Engineer: The target is an SMP-30/gluconolactonase/LRE family protein from Hymenobacter.

Target sequence: MEFTVLKTQQFEDKLLVIYDWMKFPFAGPIRNLYAYSAEGDRLWIAEARRLGDFYTGFVGDGRLIKVATWDCFCCILDPETGEIISSEWTK

Starting antibody Fv, with its heavy (H:) and light (L:) chains each numbered sequentially: VH: EVQLVESGGGLVQPGGSLRLSCAASGFDLSNYMMHWVRQAPGKGLEWVASIDTYNGDTSYADSVKGRFTISADTSKNTAYLQMNSLRAEDTAVYYCARDFRFAFDYWGQGTLVTVSS VL: DIQMTQSPSSLSASVGDRVTITCRASQSFSYPLAWYQQKPGKAPKLLIYSTSKLYSGVPSRFSGSRSGTDFTLTISSLQPEDFATYYCQQHSHDTYTFGQGTKVEIK

Here is the predicted structure of the unmutated complex.
């Protein structure tokens, strides 16, 4: 499957990449946020918040991995695992 | 090929309970959120409950919170709606539906629940 | 919570007419909206998802659009099989809300 990059952000020694959700299968979770090392190795794929939701952009001042979703949630991700530490509805 | 078949509807007295089933075929239930939507005779559509089969989260309309429980058994490819403390205003055709991009792309034909003394 | 005000509640039209149905959201959110068609005794069918995207197998005469909190379903040239009740539906974080429906009848 060919992915299109929507957003990128550096976080410490990692490159975070949000891919275009439209290129993902409709079945199952849309895990469209990837972390890479400086050498280009994939470190983790972020946990999806919910079936049918997906990440759309990075928010905040960059002190945390803080990411907005299409369903208007803001998720804070564990920088070592990509797991969701917290999520809050922002509307 | 995708099919949803509801069952378990019937006549029940106020305060009673019913358990609805939604048997899915043609897709893996573990890959889609599932919903229950009801329609009172001659009335519009009302969302009832949802379950995220990936993370287990559930949500309910205010009108049914504390009385209804949505669940899923992915090994049987079936979703359920446990309805307790039924009231006359719960009388409706109950549909199960599959999530598609925050919309409902496949629906069953519905099962009628009648709550009457 | 989001309320959807759908208008008109009913309308009469002839085959070939351009038909417009509107849903207004009670709050200004950037949530997707869906449109459904329902015929008597049948389950609803999805027409439009994500505000303007045509669901697979739905004729191209159906279209959806948005202006602020106003969402519109348009049928460019009404066909005999389009006489039905239409519902809008919006999602808000963990809840779903339907409009009250618009019945499209033959004139």
């Amino acid at each position: 499957m060919e992915f299109t990059v929507l957003k990128t952000q550096q976080f410490e020694d990692k490159l975070l990449v949000i891919y275009d959700w439209m290129k993902f299968p409709f079945a199952g979770p849309i895990r469209n946020l990837y972390a890479y090392s400086a050498e280009g190795d994939r470190l983790w794929i972020a946990e999806a918040r919910r079936l049918g939701d997906f990440y759309t952009g990075f928010v905040g001042d960059g002190r945390l991995i803080k990411v907005a979703t299409w369903d208007c949630f803001c998720c804070i991700l564990d920088p070592e695992t990509g797991e969701i530490i917290s999520s809050e509805w922002t509307k | 090929e995708v099919q949803l078949v509801e069952s378990g509807g019937g006549l029940v007295q106020p305060g009673g309970s019913l358990r609805l089933s939604c048997a899915a075929s043609g897709f893996d239930l573990s890959n889609y959120m599932m919903h229950w939507v009801r329609q009172a005779p001659g009335k519009g559509l009302e969302w009832v409950a949802s379950i995220d089969t990936y993370n287990g989260d559930t949500s309910y309309a205010d009108s049914v919170k504390g009385r209804f429980t949505i669940s899923a058994d992915t090994s049987k490819n079936t979703a359920y709606l446990q309805m307790n403390s039924l009231r006359a205003e719960d009388t409706a055709v109950y549909y199960c539906a599959r999530d598609f991009r925050f919309a409902f792309d496949y629906w069953g034909q519905g099962t009628l629940v009648t709550v009457s003394s | 919570d989001i309320q959807m005000t759908q208008s008109p509640s009913s309308l009469s039209a002839s085959v070939g007419d351009r038909v417009t149905i509107t849903c207004r959201a009670s709050q200004s959110f950037s949530y997707p909206l869906a449109w459904y068609q329902q015929k008597p005794g049948k389950a609803p069918k999805l027409l439009i998802y994500s505000t303007s995207k045509l669901y697979s197998g739905v004729p191209s005469r159906f279209s959806g659009s948005r202006s602020g909190t106003d969402f519109t379903l348009t049928i460019s040239s009404l066909q005999p099989e389009d006489f039905a009740t239409y519902y809008c539906q919006q999602h808000s974080h963990d809840t779903y809300t339907f409009g009250q429906g618009t019945k499209v009848e033959i004139k």

Analyst: Every structure and binding effect here is a computed prediction, not a measurement.

Engineer: How would H:Y32->D together with L:F29->L change the interaction with the target?

Analyst: They are predicted to weaken it. In the starting design, H:Y32 in CDR-H1 rests against target A27, while L:F29 in CDR-L1 lies against target W89 and K91. The substitutions remove two aromatic rings, leaving a short acid and a smaller aliphatic side chain. Lost packing is a plausible cause, but the variant cannot be placed reliably on the target, and neither substitution can be blamed alone. The starting design remains the current lead.

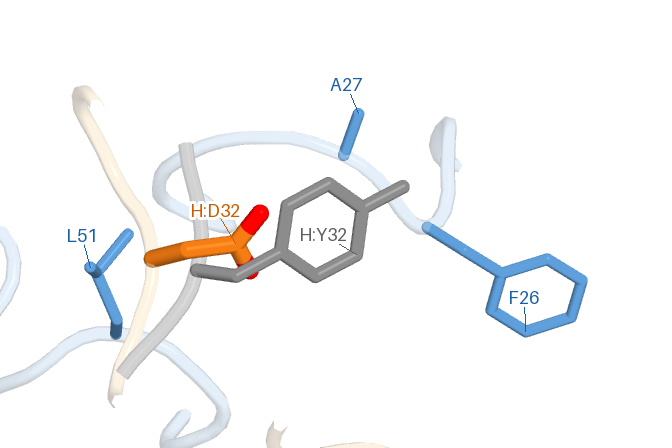
H:Y32->D is overlaid on the earlier design's pose, with the old side chain gray, the new one orange, and target F26, A27 and L51 blue. Dashes in these pictures mark polar contacts in a single prediction; the description keeps to bonds found in a majority of the models.

Engineer: Is the L:S30->N variant worse at binding than the current lead, or better?

Analyst: It is predicted to be better. This CDR-L1 position trades a small hydroxyl for a longer amide, yet neither side chain makes a lasting contact with the target. Next door, L:F29 loses its contact with target W89. The contacts do not explain the gain. L:S30->N is carried forward.

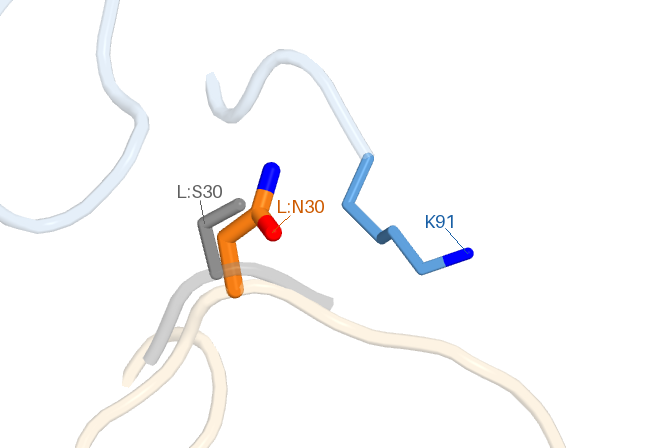
L:S30->N is shown with target K91.

Engineer: Assess whether L:H93->Y is likely to gain or lose affinity.

Analyst: Likely neither; predicted affinity holds. L:H93 in CDR-L3 sits against target F73 and W89, and tyrosine reaches the same pair, which suggests that either ring suits this aromatic patch. Elsewhere, the hydrogen bond from H:N55 to the backbone of target R49 disappears. The current lead keeps its histidine.

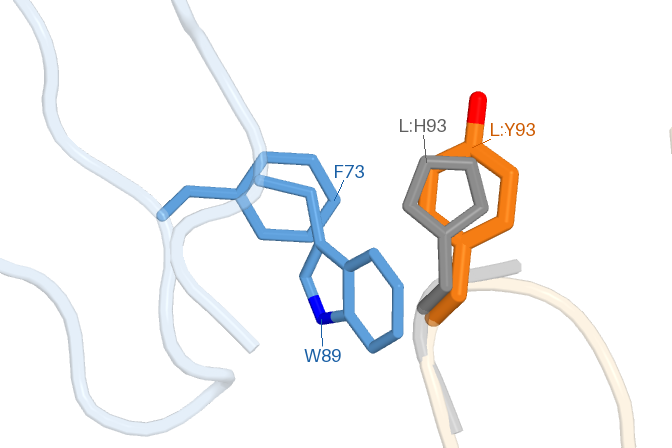
L:H93->Y is shown with target F73 and W89.

Engineer: Would H:D99->E bind the target better or worse than the current lead?

Analyst: Better, according to the prediction. H:D99 in CDR-H3 forms a salt bridge with target R50, and glutamate preserves it. The charge is the same, so the extra methylene may let the carboxylate meet the arginine at a more comfortable distance or angle. The gain comes even though H:N55 loses its hydrogen bond to the backbone of target R49. H:D99->E joins the current lead.

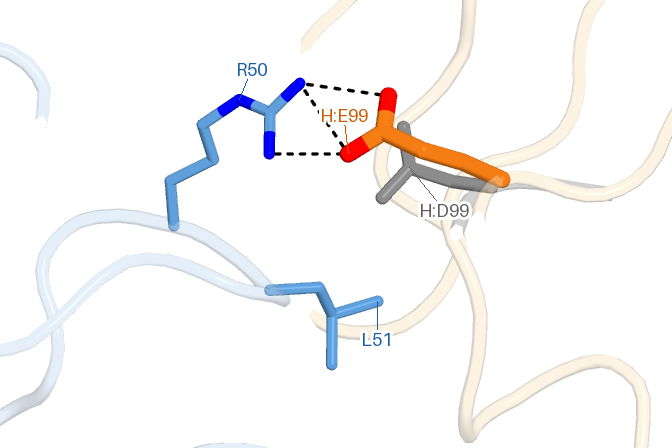
H:D99->E is shown with target R50 and L51.

Engineer: Does L:S92->Y weaken or strengthen the association?

Analyst: It is expected to do neither. L:S92 in CDR-L3 only grazes target W89, whereas the larger tyrosine settles against it. Meanwhile, neighbouring L:H93 loses contact with target F73. One contact may offset the other, or extra packing here may simply be worth little. Serine stays.

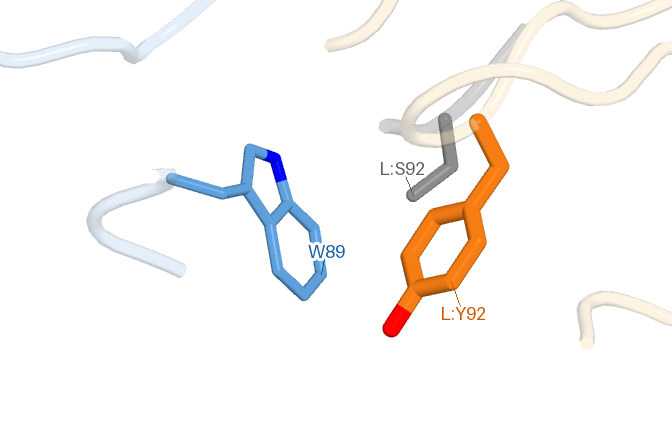
L:S92->Y is shown with target W89.

Engineer: Where does L:F29->Y land relative to the current lead?

Analyst: On par in predicted binding. L:F29 now leans on target K91 alone. With a hydroxyl added, the ring has no persistent target contact, and L:Y31 also stops packing against target W89. These losses carry no clear cost, which suggests that those particular CDR-L1 contacts contribute little. The substitution is not kept.

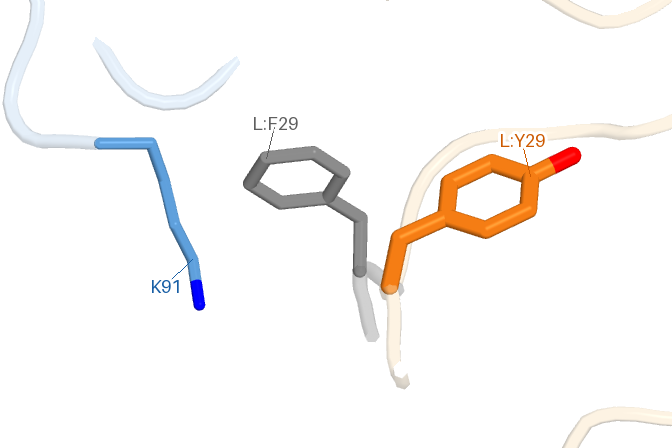
L:F29->Y is shown with target K91.

Engineer: How would H:Y54->F change the interaction?

Analyst: It likely wouldn't change it, as modelled. H:Y54 in CDR-H2 lies against target P29 and L51, and phenylalanine does the same. Both target side chains are nonpolar, so the ring probably does the useful work and the hydroxyl appears dispensable. The current lead retains tyrosine.

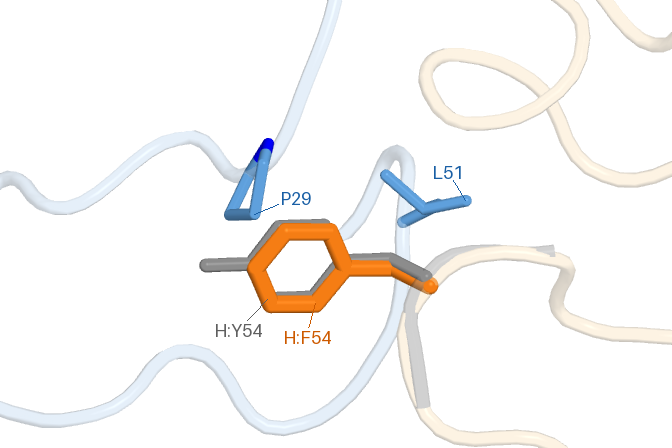
H:Y54->F is shown with target P29 and L51.

Engineer: Is a variant combining H:Y54->F and H:F102->L worse at binding than the current lead, or better?

Analyst: It is predicted to be far worse. Before the change, H:Y54 contacts target P29 and L51, while H:F102 in CDR-H3 nestles against target R50, W70 and D71. Afterwards there is no dependable bound arrangement from which to read contacts. Since H:Y54->F alone is neutral on the same lead, H:F102->L is the likely cause, although a joint effect is possible. A flat aromatic ring can pair with tryptophan and with arginine's charged group in ways that branched leucine cannot. Neither substitution is kept.

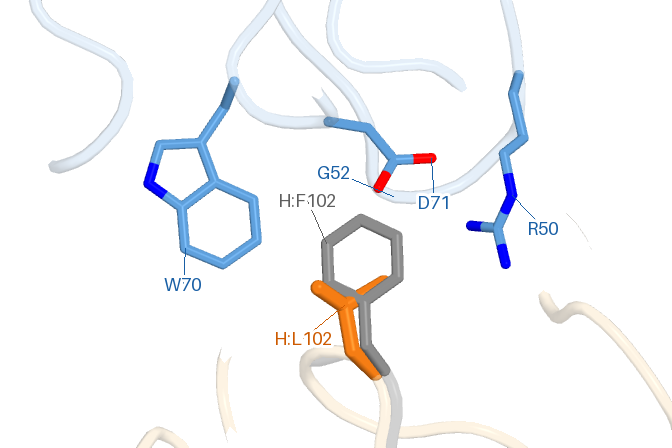
H:F102->L is overlaid on the earlier design's pose, with target R50, G52, W70 and D71.

Engineer: Assess whether H:N31->D with L:S92->D is likely to gain or lose affinity.

Analyst: Likely neither; computed affinity stays about level. H:N31 in CDR-H1 contacts target A27 and G28 and forms a backbone-to-backbone hydrogen bond with the latter. Aspartate keeps all of this, as one might expect from its similar shape and a bond that needs no side chain. L:D92 makes fuller contact with target W89 than serine does, and L:Y31 picks up target K91. The added contacts bring no evident benefit, and the current lead is unchanged.

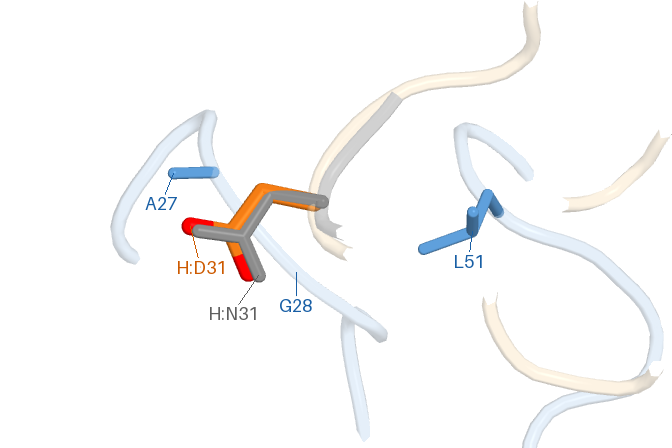
H:N31->D is shown with target A27, G28 and L51.

Engineer: Would L:S92->N bind better or worse than the current lead?

Analyst: Neither; it is predicted to bind about the same. Asparagine turns serine's glancing touch on target W89 into real packing. Tyrosine and aspartate do so too, the latter in a paired trial, and none of these variants improves. The position seems to accept varied chemistry without rewarding closer contact. L:S92 stays.

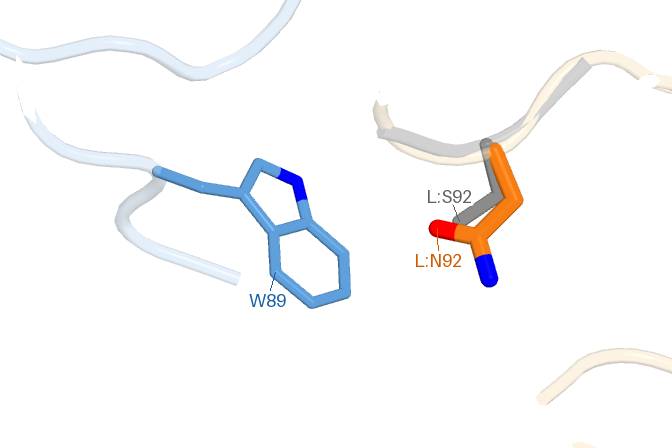
L:S92->N is shown with target W89.

Engineer: Does H:M33->V together with L:K53->S weaken or strengthen the association?

Analyst: It strengthens the modelled association. H:M33 in CDR-H1 touches target R50 and L51, while the shorter, branched valine touches only the leucine. In CDR-L2, neither L:K53 nor its serine replacement holds a target contact. Elsewhere, H:N55 regains its hydrogen bond to the backbone of target R49, and L:Y31 loses its hydrogen bond to target W89.

Valine may give the target loop around R50 room to settle, but removing the lysine's charge could also matter indirectly. No trial separates the two, so the credit belongs to the pair, and both enter the current lead.

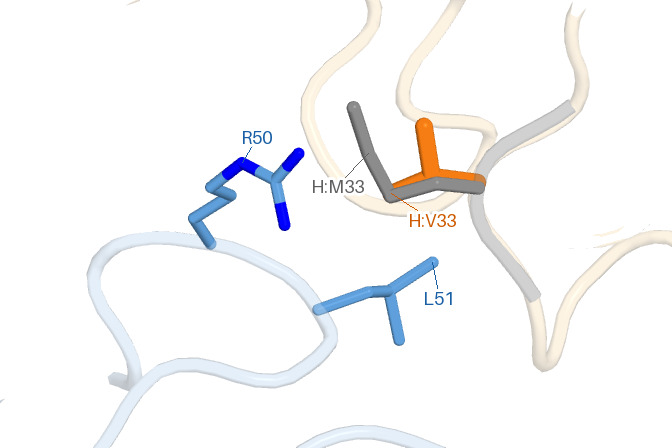
H:M33->V is shown with target R50 and L51.

Engineer: Where does H:F100->N with L:Y96->W land relative to the current lead?

Analyst: On par, by prediction. H:F100 in CDR-H3 rests against target F26, which asparagine only brushes. L:Y96 in CDR-L3 hydrogen-bonds to target R50, whereas tryptophan lacks the hydroxyl and makes only marginal contact. L:Y31 recovers its hydrogen bond to target W89. That could offer some compensation, but the contacts do not fully explain why two losses are tolerated. The pair is not adopted.

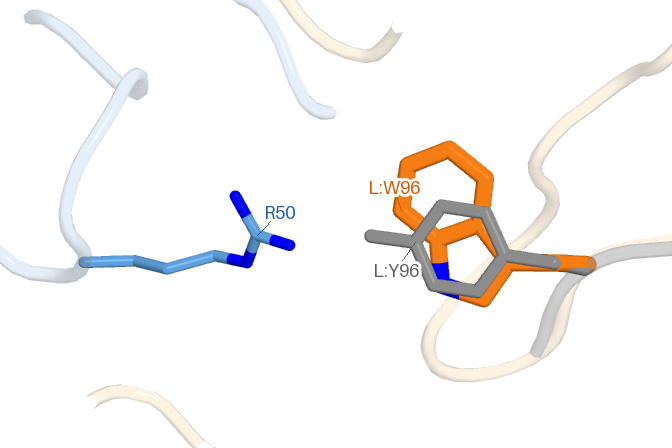
L:Y96->W is shown with target R50.

Engineer: How would L:H93->Y change the interaction on the lead as it now stands?

Analyst: Again, it is predicted to make little difference. Tyrosine takes over histidine's contacts with target F73 and W89, this time without disturbing others. The two rings appear interchangeable in both backgrounds, and histidine remains.

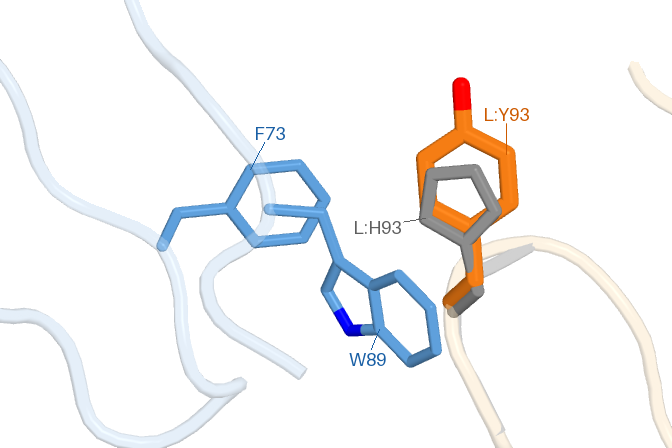
L:H93->Y is shown with target F73 and W89.

Engineer: Is H:R101->P worse at binding than the current lead, or better?

Analyst: Far worse, in the prediction. H:R101 in CDR-H3 lies against target W21 and F26, aromatic partners well suited to its long chain and flat, positively charged tip. Proline keeps target F26 and adds target G52, but no longer reaches target W21. It also restricts the backbone and removes an amide hydrogen, so the damage could come from the lost contact, a strained loop, or both. The hydrogen bond from L:Y31 to target W89 returns without rescuing the variant. Arginine stays.

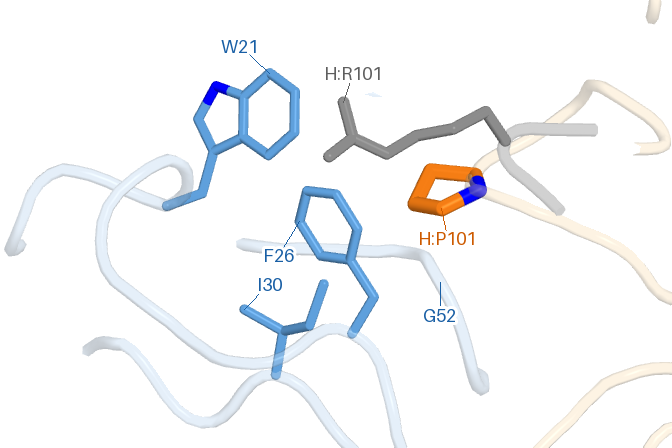
H:R101->P is shown with target W21, F26, I30 and G52.

Engineer: Assess whether L:H93->K is likely to gain or lose affinity.

Analyst: Likely neither; affinity is expected to hold. Histidine contacts target F73 and W89, while lysine keeps only the tryptophan, against which its hydrocarbon stem or positive tip could sit comfortably. L:Y31 also regains its hydrogen bond to target W89. A ring therefore seems unnecessary at this position. The substitution is not carried forward.

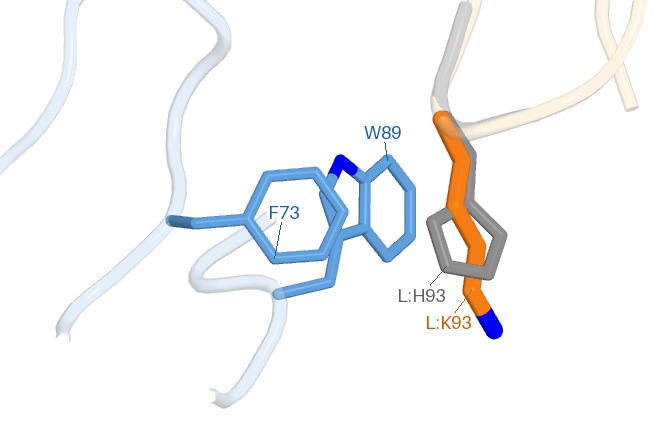
L:H93->K is shown with target F73 and W89.

Engineer: Which design is best overall?

Analyst: The one carrying H:M33->V, H:D99->E, L:S30->N and L:K53->S. It is predicted to bind far better than the starting design, with moderate confidence in the modelled interface.

Final sequence: VH: EVQLVESGGGLVQPGGSLRLSCAASGFDLSNYVMHWVRQAPGKGLEWVASIDTYNGDTSYADSVKGRFTISADTSKNTAYLQMNSLRAEDTAVYYCAREFRFAFDYWGQGTLVTVSS VL: DIQMTQSPSSLSASVGDRVTITCRASQSFNYPLAWYQQKPGKAPKLLIYSTSSLYSGVPSRFSGSRSGTDFTLTISSLQPEDFATYYCQQHSHDTYTFGQGTKVEIK

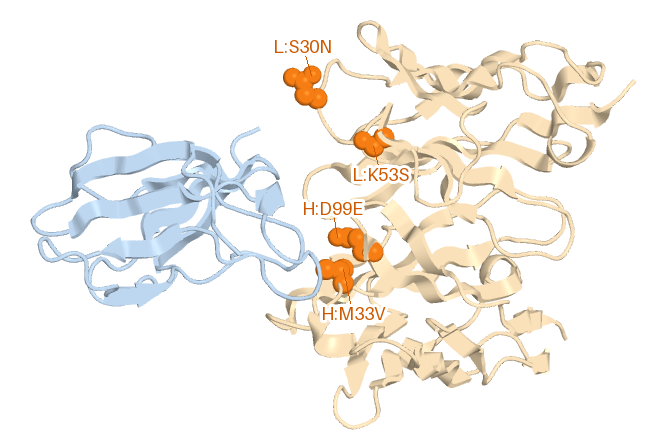
The whole final complex is shown with the target pale blue, the binder pale orange, and the side chains that differ from the start as orange spheres.

Engineer: What does this target want from a binder?

Analyst: The predictions favor an interface centred on CDR-H3: glutamate at H:99 to pair with target R50, arginine at H:101 against target W21 and F26, and an aromatic ring at H:102 among target R50, G52, W70 and D71. Around it, H:D52 and H:N55 hydrogen-bond to the backbone of target L51 and R49 respectively, and L:H91 bonds to target D71, though no trial varies these three binder residues. Either tyrosine or phenylalanine at H:54 covers target P29 and L51.

They also favor a compact valine at H:33 in combination with serine at L:53, and asparagine at L:30 for reasons the contacts leave open. L:92 and L:93, beside target W89, tolerate several side chains with no predicted gain. The changes to avoid are proline at H:101, probably leucine at H:102, and the pairing of aspartate at H:32 with leucine at L:29.